The target is a nucleotidyltransferase domain-containing protein from the TACK group.

Target sequence: MSLEKIKEPYRSLIEKLLDLLLSKLGDKLVSVIVYGSVARGSARKDSDIDLLIIAESLPKSRMMRQKLFLSIEGNLEPLMNDLWDKGFYLDFSPIMLSPEEASKIRPIYLDMVEDSIILYDKNGFFKSRLNGVT

Starting nanobody, numbered sequentially like the target: QVQLQESGGGLVQPGGSLRLSCAASGSIYYFYRMGWYRQDPGKGRELVALIRGIYRTNYAGSVKGRFTISRDNAKNTVYLEMSSLKPEDTAVYYCNAKPGFYYGPPENFWGQGTQVTVSS

Modelled complex:
């Protein structure tokens, strides 16, 4: 249902990414949130897709988190290339946090209170943190 | 704080080639994404090419097959090899870097730009 708030071509691309995150991370996946211009419905053809991903057992190293995300996103490469050929110069802009890291109140959560779209939220983990901001 | 400095711009005839360089003041190994953008006077900045991670590249349709982006982490430098240049490629070219997995508001680093002019 929340995916229906997202316009094409972002919706189909994000849906496939969510499926890949669930497949790769399984029960370790805690939350997936879209924010920024895509969530507001104001994205341009060259807008990034801003994501917050919360998962257990993430590597401590930012470099290893980058490698993990790129390994998951790599399965979307044919679709991404097709969108680029159609003039949609989009890219993912992920933030990946552990549940412990995400439990702290963060300035970026203030930007998400009004305009974010929660795609996945195991046991209301992220929703509870947003309530603590307000 | 990372600073980016472009070089290699200039005047070239149609069909010619140029190599743009973007030198970083610190290690670029940690940047998730680096890229080149360009801007005509009075218009918005347009994406030209991206490189993500080690070797995942994407190109705007107007430059695909003519431009090649690459990175040399040992030299802390990103390159844009431009060939078969057209008058439409005339613009100020900007280097961009984005750190991966940022905890605060997204942060982009931009260079000052280098002029490329393609004319007879």

All structures and binding effects here are computed rather than measured, and may be mistaken.

## Mutant 1: R33N, F101A, Y103H

Following R33N, F101A and Y103H, the complex shows severely impaired predicted binding. In the starting binder, R33 forms salt bridges with target D48 and D91, while in CDR3, F101 lies against target R65, Q66, F69, P94 and M96, and Y103 meets target L97 and E101. The mutant cannot be placed reliably, so no individual swap can be blamed. The starting sequence remains the working design.

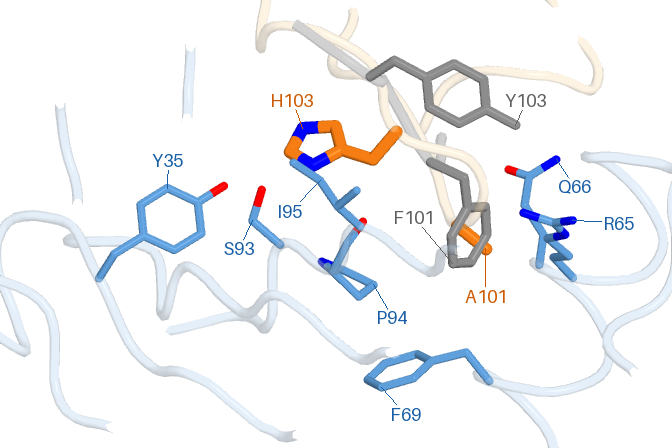
F101A and Y103H laid onto the earlier pose near target Q66, F69 and P94, with old side chains gray, new ones orange and target residues blue. Here and below, any dashes link polar atoms that lie close in one sampled model; the description keeps to bonds found in a majority of the models.

## Mutant 2: R52K

R52K makes predicted binding stronger. Like the arginine, this CDR2 lysine pairs with target E73 and D91, and it adds contact with target L70. Its slimmer, flexible chain may fit beside the leucine while still delivering a positive charge. K52 enters the working design.

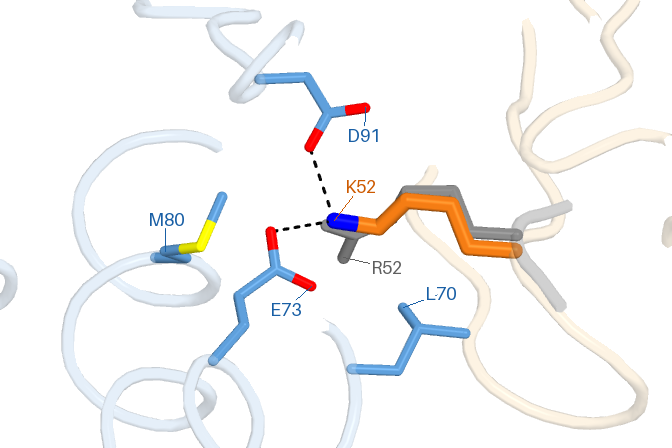
R52K with target L70, E73, M80 and D91.

## Mutant 3: L50Y, Y102F

After L50Y and Y102F, the binder is expected to lose affinity relative to the working design. Binder position 50, in CDR2, still touches target W84 and D91, and position 102, in CDR3, still touches target R62. Binder Y29 loses target M63, but the contacts otherwise explain little. Neither swap is kept.

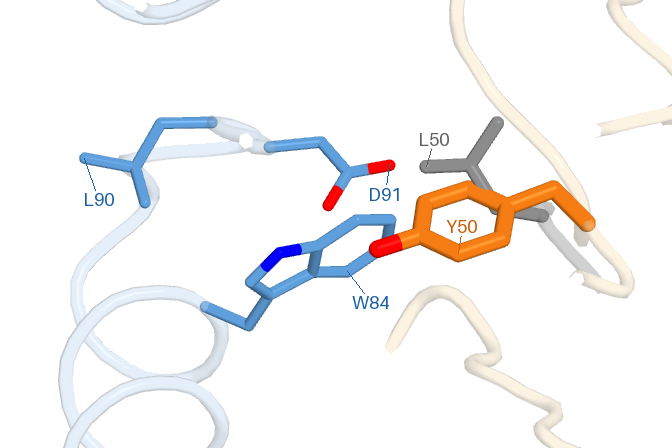
L50Y with target W84, L90 and D91.

## Mutant 4: Y30G, L50I, K98R

Where Y30G, L50I and K98R are made, predicted affinity climbs. In CDR1, G30 gives up the tyrosine's contact with target M63 but retains the backbone hydrogen bond to target Q66. Binder I50 keeps the leucine's partners, and R98 in CDR3 keeps the salt bridge to target D48 while losing a hydrogen bond to S93.

Elsewhere, binder R56 gains a salt bridge to target E77, and the backbone of binder P99 and G100 bonds to target R62. The loops may settle more favorably, though credit cannot be divided. All three swaps are carried forward.

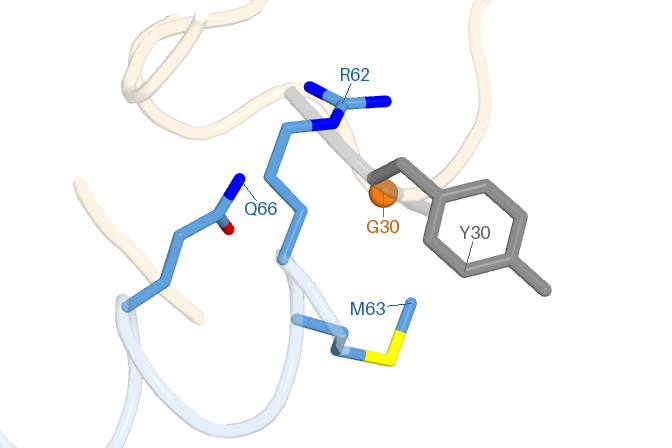
Y30G with target R62, M63 and Q66.

## Mutant 5: F101L

With F101L, modelled target binding is diminished. The binder's leucine still reaches target R65, Q66, P94 and M96, but no longer R62 or F69, and the neighboring backbone bonds to R62 disappear. Hydrophobicity alone seems insufficient at a site that suits phenylalanine's broad, flat ring. F101 stays.

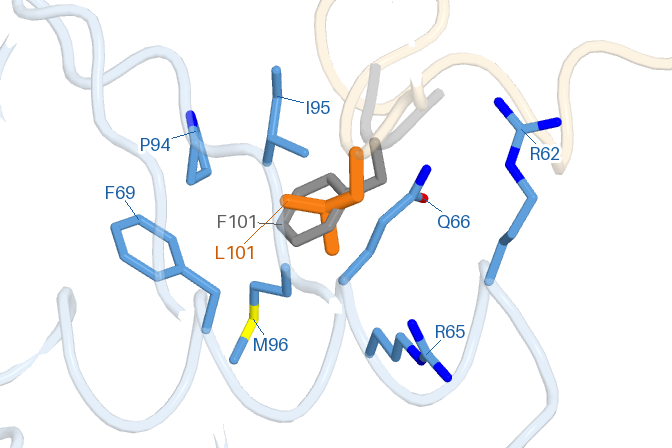
F101L with target R62, F69, P94 and M96.

## Mutant 6: N58L, G100Q

Against the working design, N58L and G100Q are predicted to leave binding essentially unchanged. In CDR2, L58 trades a hydrogen bond to target N81 for packing against M80 and N81, while retaining W84. In CDR3, Q100 only grazes the target, and binder positions 30, 99 and 100 lose backbone bonds to target Q66 or R62. Gains and losses may cancel, and neither swap is adopted.

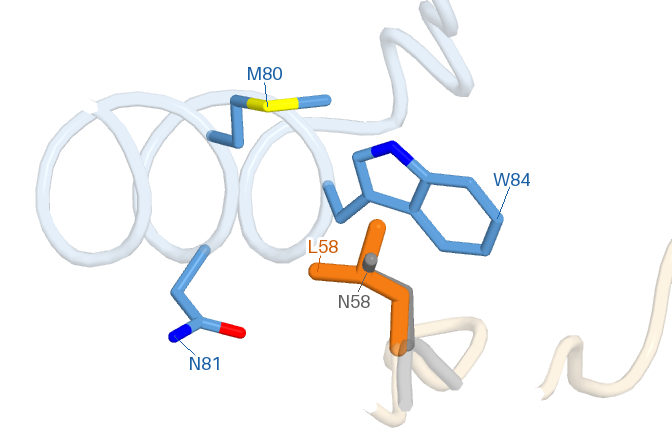
N58L with target M80, N81 and W84.

## Mutant 7: F101D

Following F101D, the complex shows impaired predicted binding. The ring's extensive packing gives way to faint contact with target R62, P94 and I95. Binder P99 loses its backbone bonds to target R62 and Q66, although P105 picks up target I108. A short carboxylate probably cannot cover this largely nonpolar patch, despite the arginines nearby. The swap is discarded.

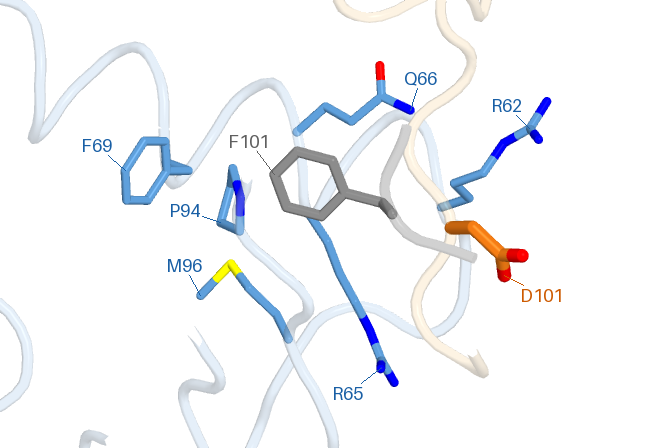
F101D with target R62, R65, F69 and P94.

## Mutant 8: G53R, R56K, F101W

Together, G53R, R56K and F101W make predicted binding much weaker. In CDR2, R53 hardly reaches the target, and K56 still rests against target E77 but lacks the arginine's salt bridges to E73 and E77 and its bond to the L70 backbone. Binder W101 leaves the phenylalanine's site for target I95. The larger ring may not fit, although the other swaps could also shift the binder. The working design is unchanged.

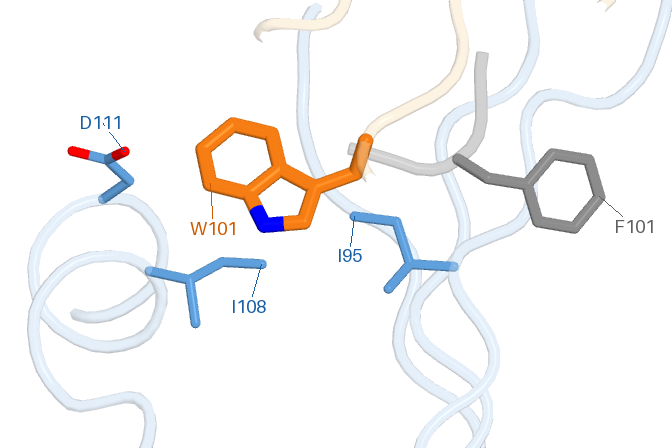
F101W with target I95, I108 and D111, the old binder laid onto the new pose.

## Mutant 9: N58R, G104E

After N58R and G104E, the binder is predicted to gain affinity over the working design. Binder R58 replaces the hydrogen bond to target N81 with salt bridges to E73, E77 and D91, and lies along M80 and W84. Arginine suits such a site, offering an aliphatic stem for the nonpolar residues and a charged tip for the acids. E104 in CDR3 remains peripheral, like the glycine.

Binder F101 gains a backbone bond to target Q66 and P105 meets target I95, while binder R33 releases target D48. R58 is the likelier contributor, but it is not tested alone. Both swaps are retained.

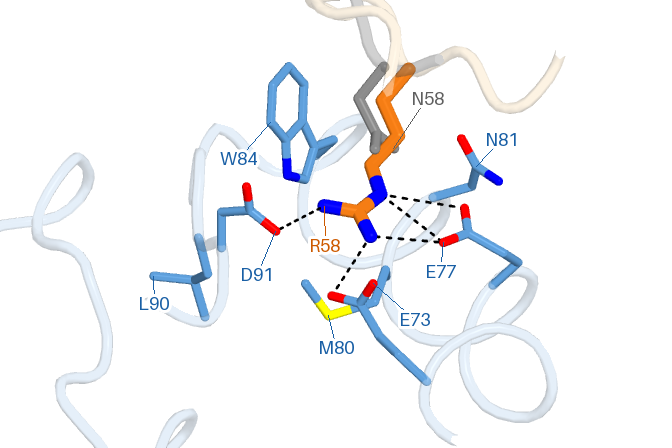
N58R with target E73, E77, M80, W84 and D91.

## Mutant 10: Y32F, R58S, F101Y

Where Y32F, R58S and F101Y are made, predicted affinity falls sharply. In CDR1, Y32 nestles against target Q66, L70 and P94, whereas F32 merely brushes Q66. Binder S58 keeps only target W84, and Y101 abandons the phenylalanine's partners for target R62. Binder R33 regains target D48, but this apparently cannot offset disruption in every CDR. The mutant is set aside.

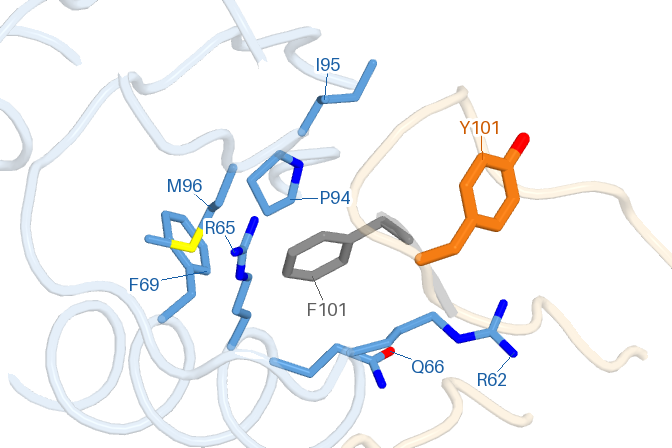
F101Y with target R62, Q66, P94 and M96.

## Mutant 11: G100A, Y103P

With G100A and Y103P, modelled target binding is reduced. Binder A100, like the glycine, makes little contact. P103 loses the tyrosine's hold on target L97, E101 and R106, and the backbone bonds from binder G30 and F101 to target Q66 vanish. Proline lacks tyrosine's reach and constrains the backbone, so it may reshape CDR3, though alanine could contribute. Neither is kept.

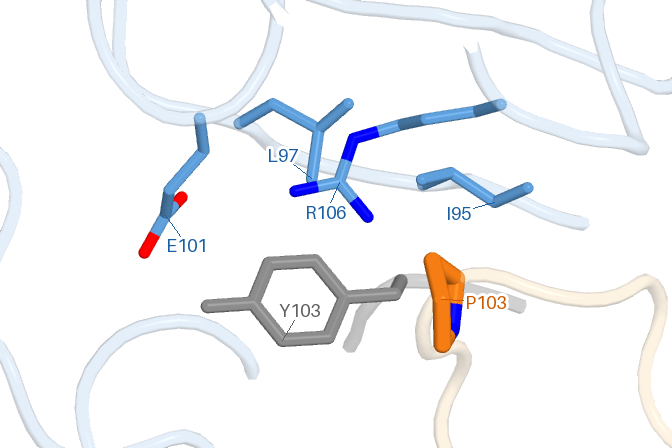
Y103P with target I95, L97, E101 and R106.

## Mutant 12: Y32L, I50L, Y102G

Against the working design, Y32L, I50L and Y102G are predicted to give a far poorer binder. Binder L32 retains target Q66 and L70 but misses P94, while L50 still touches target W84. G102 forfeits the tyrosine's packing against target R62 and hydrogen bond to the K60 backbone, and binder R58 loses target E73. Removing the aromatic rings plausibly matters more than the conservative swap at 50. The working design stands.

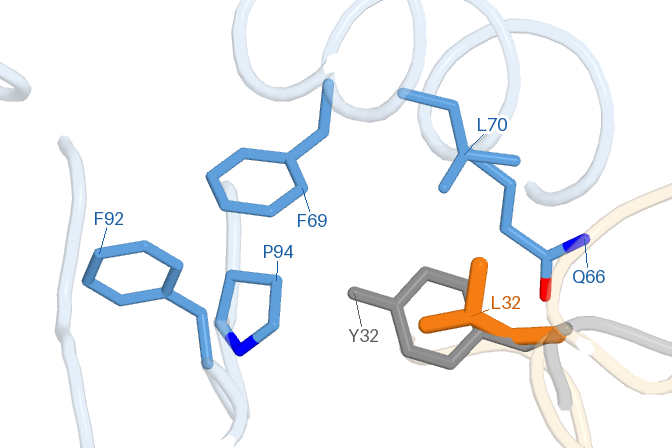
Y32L with target Q66, F69, L70 and P94.

## Mutant 13: G30D

Following G30D, the complex shows weaker predicted binding. The binder's backbone bond to target Q66 is lost, the aspartate only skims target R62, M63 and Q66, and binder Y29 parts from M63. Since tyrosine at 30 also supports that bond, the difficulty may be aspartate's charge or backbone preferences rather than its size. G30 stays.

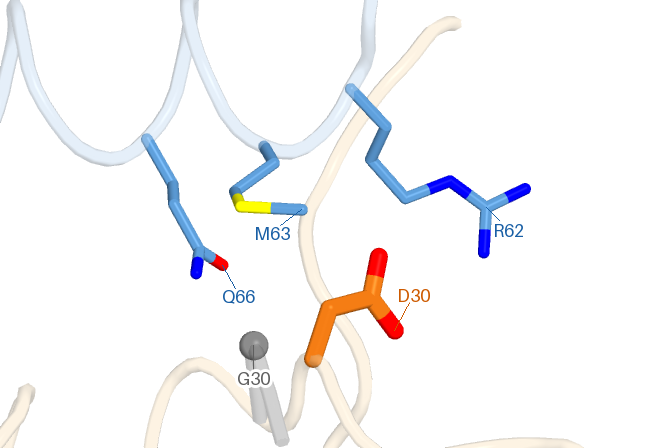
G30D with target R62, M63 and Q66.

## Mutant 14: F31Y, G53S, R56K

F31Y, G53S and R56K make predicted binding weaker. Binder positions 31, in CDR1, and 53 remain marginal to the interface. K56 keeps the hydrogen bond to the target's L70 backbone but bridges neither E73 nor E77, and binder R58 also loses E73. The backbone bonds from binder G30 and F101 to target Q66 break. As in mutant 8, lysine seems unable to span the acids as arginine's broad guanidinium does. No swap is retained.

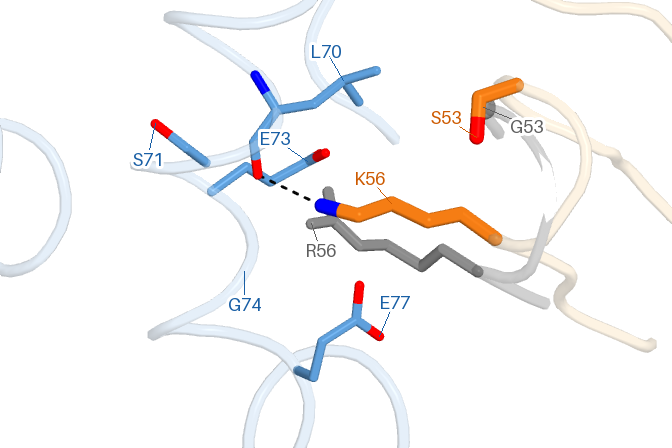
R56K and G53S with target L70, E73 and E77.

## Mutant 15: Y32L, R56I, R58N

After Y32L, R56I and R58N, the binder is expected to have lower affinity than the working design. Binder L32 again misses target P94. I56 lies against target L70 and E77, and N58 hydrogen-bonds to target E77 and N81, but neither neutral residue can reproduce the arginines' salt bridges. That loss probably contributes, alongside the broken backbone bonds to target Q66. The swaps are rejected.

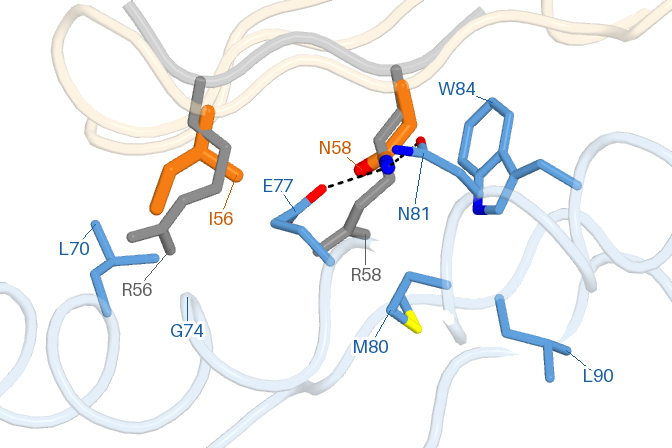
R58N and R56I with target L70, E77, N81 and W84.

## What the target favors

The best design is mutant 9, which carries Y30G, L50I, R52K, N58R, K98R and G104E. It has a confidently modelled interface and is predicted to bind far better than the starting nanobody.

Final sequence: QVQLQESGGGLVQPGGSLRLSCAASGSIYGFYRMGWYRQDPGKGRELVAIIKGIYRTRYAGSVKGRFTISRDNAKNTVYLEMSSLKPEDTAVYYCNARPGFYYEPPENFWGQGTQVTVSS

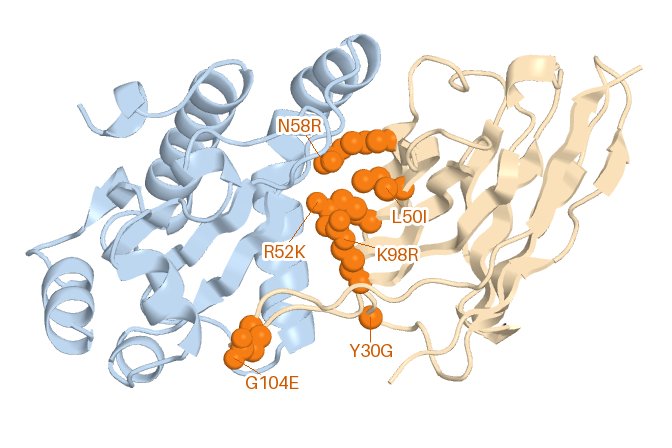
The final complex, with the target pale blue, the binder pale orange and side chains that differ from the start as orange spheres.

The predictions favor positive charge in CDR2 facing target E73, E77 and D91, with lysine at binder position 52 and arginines at 56 and 58. Binder R33, K64 and R98 pair with target D91, D85 and D48, respectively. The additional bridge from R33 to D48 seems dispensable, since it returns in several poorer mutants. Binder L47, I50 and A60 supply aliphatic contact with target W84 or Y89.

Around target Q66 and the P94 to L97 strand, the predictions favor aromatic side chains, with phenylalanine at binder position 101 and tyrosines at 32, 102 and 103. Glycine at 30 preserves a backbone bond to Q66. The clearest swaps to avoid are F101L, F101D and G30D, each of which lowers predicted affinity alone. Other replacements of these aromatics, or of R56 and R58, also fare poorly, but that evidence comes only from combined swaps.